User: The target is an ANTAR domain-containing protein from Methylobacterium.

Target sequence: MARRQDETVTADKIAQVQRLSSALAARVRYAQMVRGPILPAQVDALLAAAMLLQEHGVPWPSLVEQVLHDLAQDLEHPEPSAAAEP

Starting nanobody: QVQLVESGGGSVQAGGSLRLSCAASGNTSSIILVGWFRQAPGKEREGVAALFTRIGIAYYADSVKGRFTVSLDNAKNTVYLQMNSLKPEDTALYYCAALTFEALGRNSRRPRYDYWGQGTQVTVSA

Structure prediction before any mutation:
Amino acid sequence: MARRQDETVTADKIAQVQRLSSALAARVRYAQMVRGPILPAQVDALLAAAMLLQEHGVPWPSLVEQVLHDLAQDLEHPEPSAAAEP
Amino acid sequence: QVQLVESGGGSVQAGGSLRLSCAASGNTSSIILVGWFRQAPGKEREGVAALFTRIGIAYYADSVKGRFTVSLDNAKNTVYLQMNSLKPEDTALYYCAALTFEALGRNSRRPRYDYWGQGTQVTVSA
Repeated sequence: MARRQDETVTADKIAQVQRLSSALAARVRYAQMVRGPILPAQVDALLAAAMLLQEHGVPWPSLVEQVLHDLAQDLEHPEPSAAAEP
Repeated sequence: QVQLVESGGGSVQAGGSLRLSCAASGNTSSIILVGWFRQAPGKEREGVAALFTRIGIAYYADSVKGRFTVSLDNAKNTVYLQMNSLKPEDTALYYCAALTFEALGRNSRRPRYDYWGQGTQVTVSA
């Protein structure tokens, strides 16, 4: 019975999550650019939004992809603890 | 506080497979990323793979794409690194590390992995 919910309402909610995720990614990117802090709540909200989009098979906005990829890019440029002995 | 313990290292011939484990304990809810790193003698430590543990999205270094797979068992708080088609150049001491919310709070531009395991040796003979 509840399964007959309007798919248009669900699509509208997903579009809202896409817009929110872009805004969250933009705030993270801005904080990085100005060397400001990234708050844990901002990252948590971004990850939750990204997960919800992924669960519904909806592609991430490009800024979301960029921000998450850059956070993981420490793989290509690890902290110089081993190479730059203090 | 987070503790990380690697296991699963060993010796294998080229073309073989190994699965490494990174067991996390302590305040694991603070973890954003778990990364696998490796360091061969005389070389710089390099990143191998990383996993956003909350959403299950993985990133890989180009040198291991298609051969290594990272995954998470939430029930055990354990991240795995499945290494297939191993090559002699994969020989290294492998570490897992955790990047936490606290690390982002300290340095948003260049956050650091806060917690590191002690490492597990992987040796691939020709």

Structures and outcomes here are computed, not measured, with binding changes reflecting how a structure prediction model rates each variant's interface.

What do the binder substitutions A50F and I55D do in the first round?

Advisor: Together they rank far worse, so the starting design remains the parent. In its CDR2, A50 rests against target L75, and I55 against target L47, M51 and W60. The variant cannot be placed reliably. Aspartate may be costly in that greasy patch, and phenylalanine may be too large for alanine's space, but their effects cannot be separated.

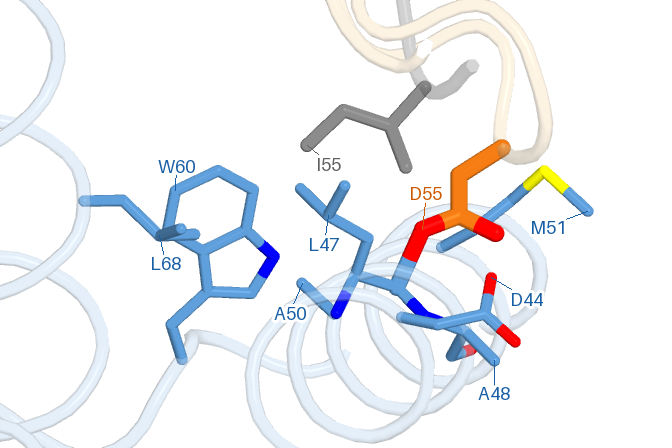
I55D near target L47, M51 and W60, with the old side chain gray, the new one orange and target residues blue. The close-ups each come from a single predicted structure, whose polar contacts are dashed; a bond that most other predictions lack is treated as absent in the text.

User: What about F101S in CDR3?

Advisor: The ranking is essentially unchanged, and the parent stays. Binder F101 covers target P40, V43 and D44, whereas serine keeps only P40. The pose shifts, however: binder F37 meets target L75, while binder L104 reaches target P40 and forms a backbone hydrogen bond with target I38. These gains may offset the missing ring.

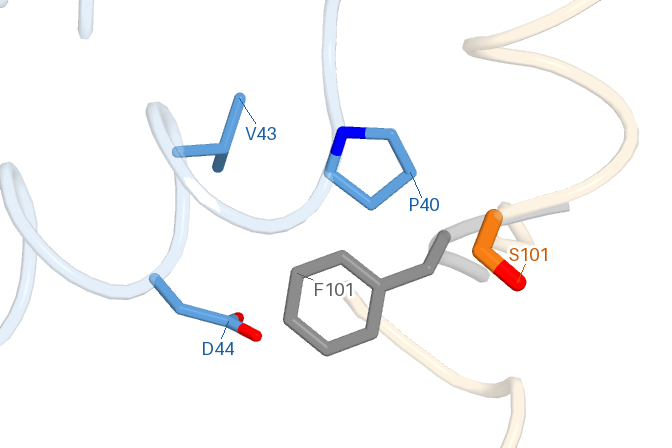
F101S beside target P40, V43 and D44.

User: How does F52L fare?

Advisor: It is predicted to destabilize the complex greatly and is dropped. F52, in CDR2, lies against the target's helical residues L47, L68 and L71, and with leucine no dependable pose emerges. Since leucine is also hydrophobic, the ring's reach and flat shape probably matter.

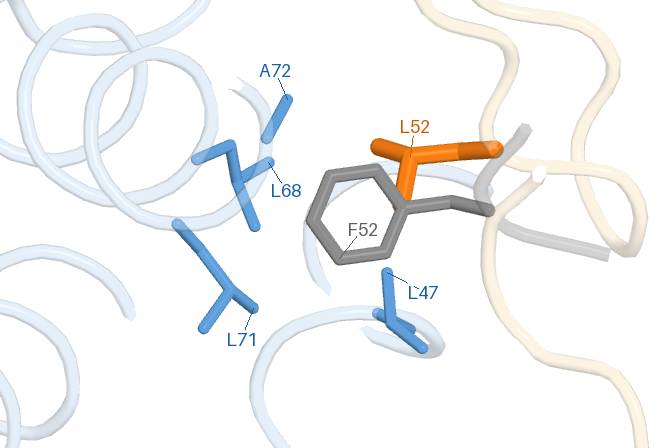
F52L among target L47, L68, L71 and A72.

User: And S108K with Y113T, both in CDR3?

Advisor: That pair ranks far below the parent and is set aside. Binder S108 only grazes target Q32 and I38, and binder Y113 has no consistent partner. The variant's placement is uncertain, and these sparse contacts do not explain so large a loss.

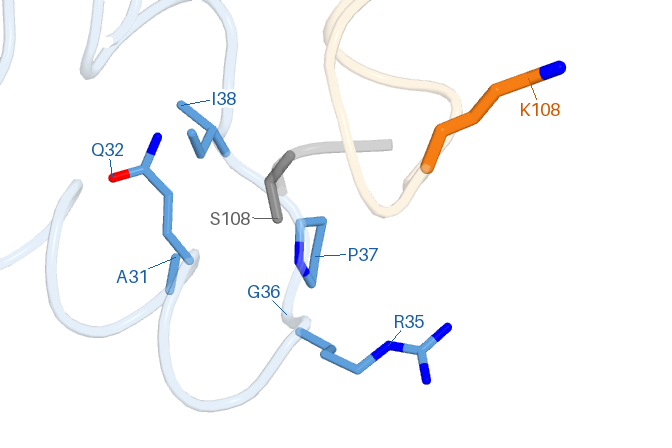
S108K, overlaid on the parent's pose, near target Q32, R35 and I38.

User: What happens when I57V accompanies F101S?

Advisor: The combination ranks better and becomes the parent. In CDR2, I57 touches target Q54 and W60, while the shorter valine keeps just W60. Binder S101 now only brushes target P40, the pose shifts, and binder L104 again gains its backbone hydrogen bond to target I38. Because F101S alone is neutral, I57V seems to contribute, either itself or jointly with the serine, perhaps by letting the binder settle differently.

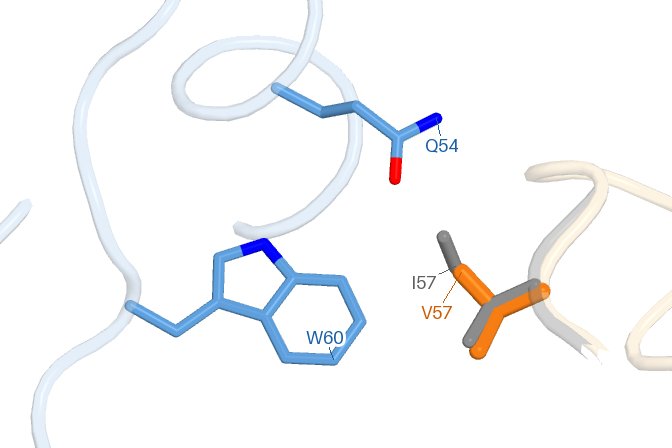
I57V next to target Q54 and W60.

User: How about A50W in CDR2 plus R109S in CDR3?

Advisor: They are predicted to destabilize the complex, so neither is kept. Binder A50 has only a glancing contact with target A72, whereas tryptophan presses against it and hydrogen-bonds to its backbone. R109S removes a positive charge near target R35. Both look helpful locally, but the pose moves: binder R110 and R112 meet target E76, and binder F52 gains target A72 while losing L47. Leaving that leucine may outweigh the gains.

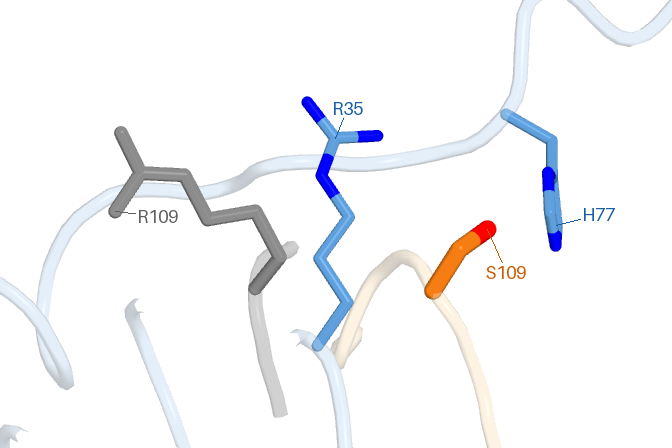
R109S near target R35 and H77, with the parent overlaid on the new pose.

User: What comes of G35S with R54H?

Advisor: This variant ranks much worse, leaving the parent in place. R54 in CDR2 forms a salt bridge with target D44, while G35 in CDR1 makes no lasting target contact. No reliable pose is found. Histidine, shorter and mostly uncharged, would probably lose the bridge, though serine could also disturb the nanobody's own packing.

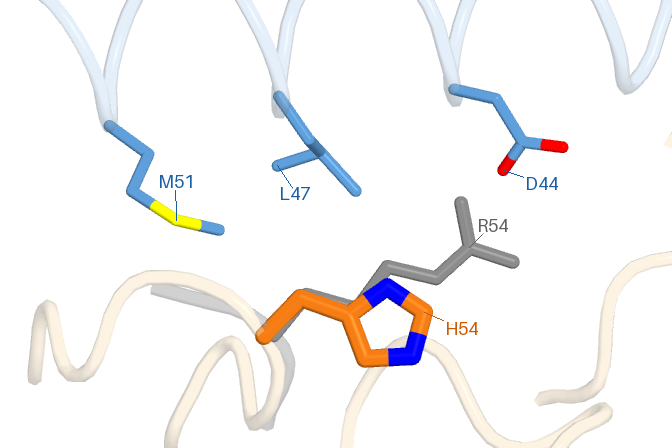
R54H beside target D44, L47 and M51.

User: And L33Y with R54E?

Advisor: A large destabilization is predicted, and both are discarded. In the parent, CDR1's L33 contacts target A72 and R54 pairs with target D44. The new arrangement is uncertain, but glutamate would bring a negative charge toward that aspartate, and tyrosine might crowd the helix bearing A72.

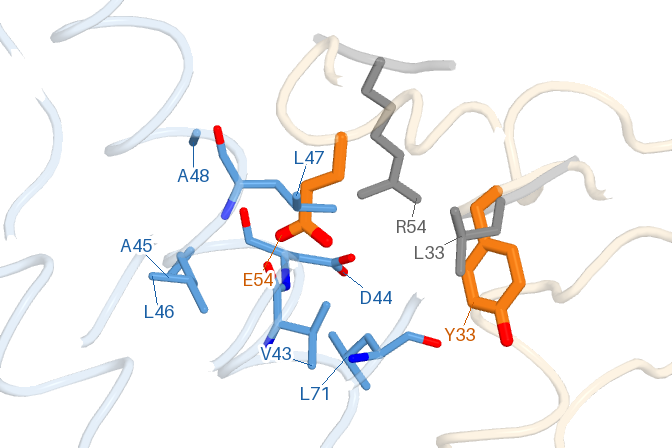
L33Y and R54E, overlaid on the parent's pose, near target D44, L47 and L71.

User: What do L104D and S108G do in CDR3?

Advisor: They rank worse and are not carried forward. Binder L104 nestles against target I38 and V43 and bonds to I38 backbone to backbone, while aspartate holds none of these contacts. Binder S108 skims target A31, Q32 and R35 through P37, but glycine skims only P37. Elsewhere, binder I32 reaches target L47, binder R110 forms a salt bridge with target D74, and binder R109 leaves target R35. These changes apparently cannot compensate, plausibly because the loop loses a hydrophobic anchor.

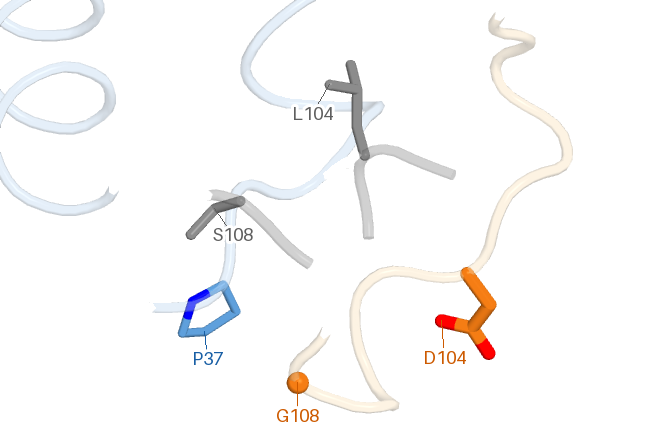
L104D and S108G with target P37, the parent overlaid on the new pose.

User: How does a round with R54N and Y59P turn out?

Advisor: It ranks far worse, and the parent stands. Binder R54 supplies the bridge to target D44, and Y59, also in CDR2, lies along target L68, H69 and A72. The variant has no trustworthy pose. Asparagine lacks the charge, while proline removes the aromatic ring and may distort the backbone, so either could be responsible.

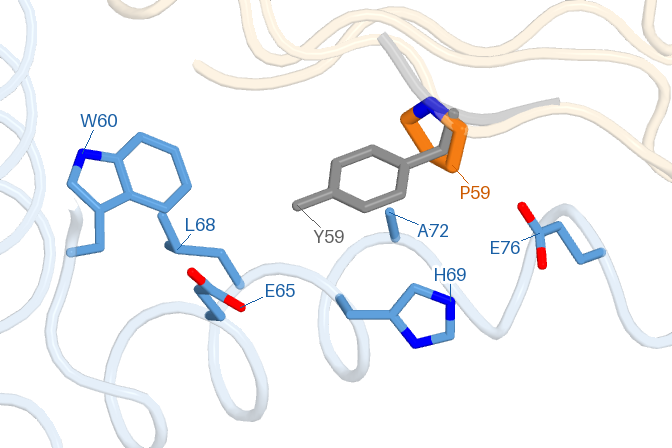
Y59P, overlaid on the parent's pose, near target L68, H69 and A72.

User: What about F52Y?

Advisor: It is predicted to stabilize the complex and joins the parent. The ring still sits against target L47 and L68, trades L71 for A72, and adds a hydrogen bond to the backbone of L68. Binder I32 also picks up target V43. Tyrosine likely suits this site because it preserves aromatic packing while offering a hydroxyl to the helix backbone.

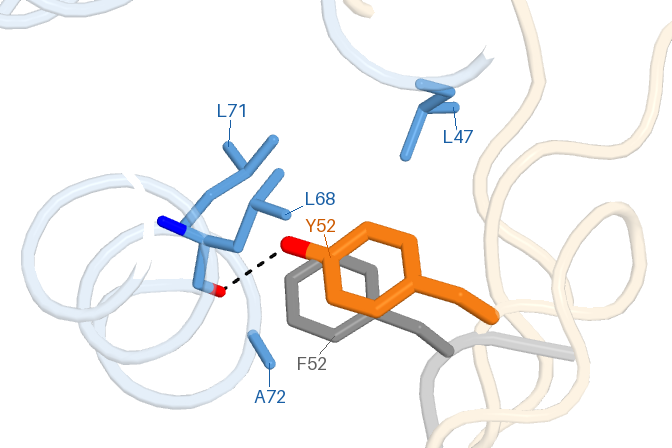
F52Y among target L47, L68, L71 and A72.

User: And R54W together with S101G?

Advisor: The ranking falls sharply, so neither is adopted. Binder S101 has only a faint contact with target P40, whereas R54 carries the salt bridge to target D44. The variant cannot be positioned with confidence. Losing the charge to a bulky ring is a plausible cause, although glycine could also loosen CDR3.

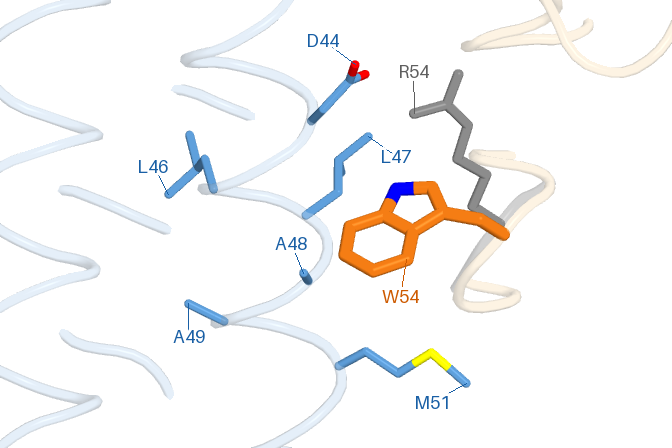
R54W, overlaid on the parent's pose, near target D44, L47 and M51.

User: What does R106P do?

Advisor: This substitution ranks better and is carried forward. R106 in CDR3 hardly reaches target P37, but proline settles against target L39. Binder L104 also gains L39, and binder G105 makes a backbone hydrogen bond with target I38. Proline's restricted backbone may hold CDR3 in a shape that matches this target loop.

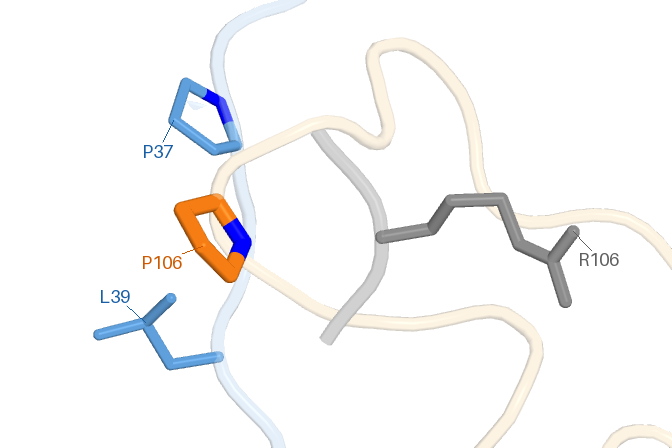
R106P near target P37 and L39, with the parent overlaid on the new pose.

User: How does Y52W compare?

Advisor: It is predicted to be strongly destabilizing, so tyrosine stays. Tryptophan retains target L47, L68 and the hydrogen bond to L68's backbone, and touches L71 instead of A72. Around it, though, binder I32 loses target V43, and binder L33 and P111 lose target L71. The larger ring may keep its own contacts while wedging its neighbours away.

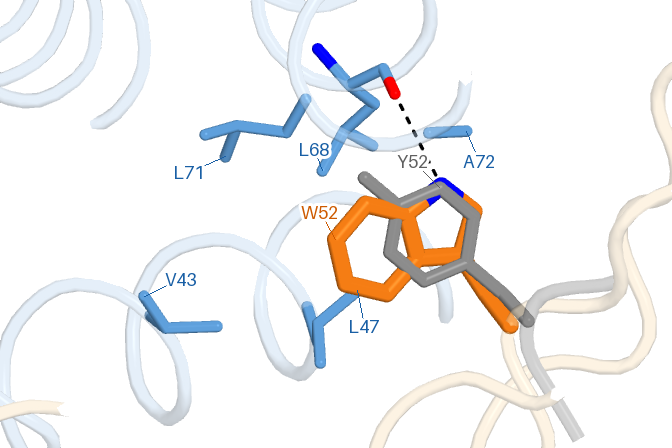
Y52W with target V43, L47, L68, L71 and A72.

User: What about E102S?

Advisor: It ranks about level with the parent, which is retained. Neither glutamate nor serine at this CDR3 position has a steady target partner, so the charge seems to matter little.

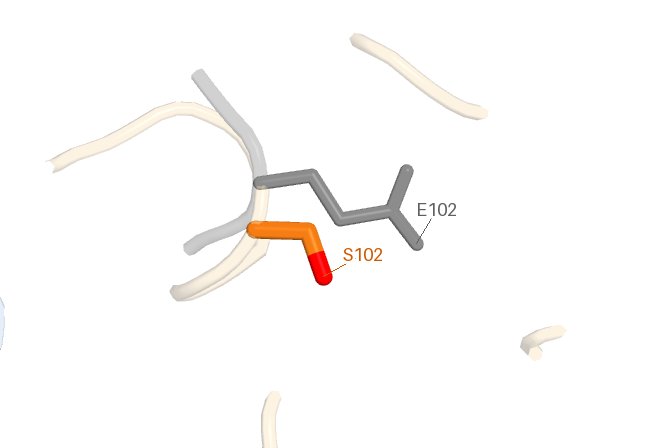
E102S, with no target residue close enough to draw.

User: And P106L?

Advisor: Leucine ranks worse, and proline is kept. The contact with target L39 gives way to light touches on target G36 and P37. Binder L104 also loses L39, and the backbone bond to target I38 moves from binder G105 back to L104. Binder R110 is no longer near the like-charged target R35, but that is evidently not enough. This suggests proline contributes loop shape beyond simple hydrophobicity.

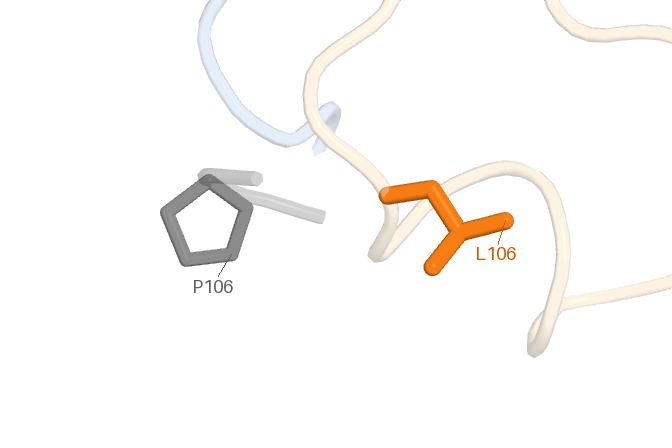
P106L, with the parent overlaid on the new pose and no target residue close enough to draw.

User: What does P111Y do?

Advisor: It is predicted to destabilize the complex and is not kept. P111 in CDR3 spans target I38 and L71. Tyrosine keeps I38 and hydrogen-bonds to the backbone of target G36, but gives up L71. A compact residue touching both loop and helix may be worth more than the added bond.

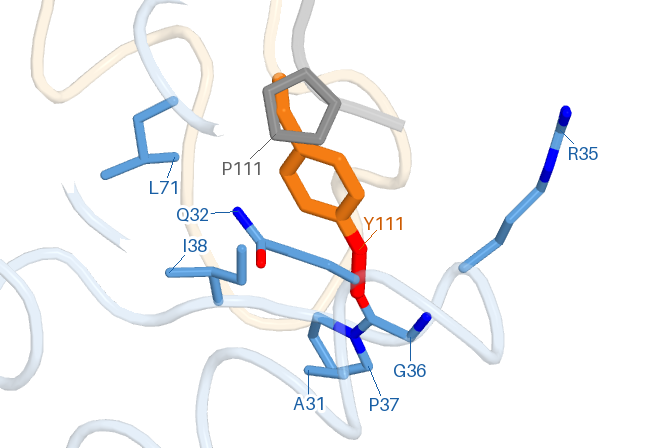
P111Y near target G36, I38 and L71.

User: Which design is best overall, and what does this target want from a binder?

Advisor: The best carries F52Y, I57V, F101S and R106P. It ranks far better than the start, and its interface is predicted with confidence.

Final sequence: QVQLVESGGGSVQAGGSLRLSCAASGNTSSIILVGWFRQAPGKEREGVAALYTRIGVAYYADSVKGRFTVSLDNAKNTVYLQMNSLKPEDTALYYCAALTSEALGPNSRRPRYDYWGQGTQVTVSA

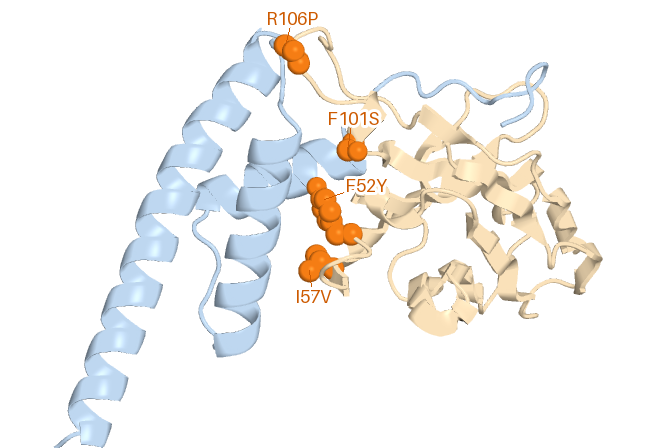
The whole final complex, with the target pale blue, the binder pale orange and side chains that differ from the start as orange spheres.

The predictions favor hydrophobic coverage of the target's helices, centred on a mid-sized aromatic at binder position 52. Tyrosine does best, contacting target L47, L68 and A72 and bonding to the backbone, while leucine and tryptophan both rank far worse. Around it, binder I55 covers target L47, M51 and W60, binder V57 meets W60, and binder L33 and Y59 share target A72. A positive R54 opposite target D44 also appears favored, although every replacement comes with a second substitution.

In CDR3, the predictions favor a hydrophobic L104, the G105 backbone bond and proline at 106 against the target's I38 and L39 loop, with a compact P111 between target I38 and L71. Binder positions 101 and 102 tolerate serine. The predictions argue against extra bulk at 52 or 111 and, less certainly because those substitutions are paired, against negative charge at 54, 55 or 104. A new hydrogen bond or salt bridge does not appear to pay here when it costs central hydrophobic packing.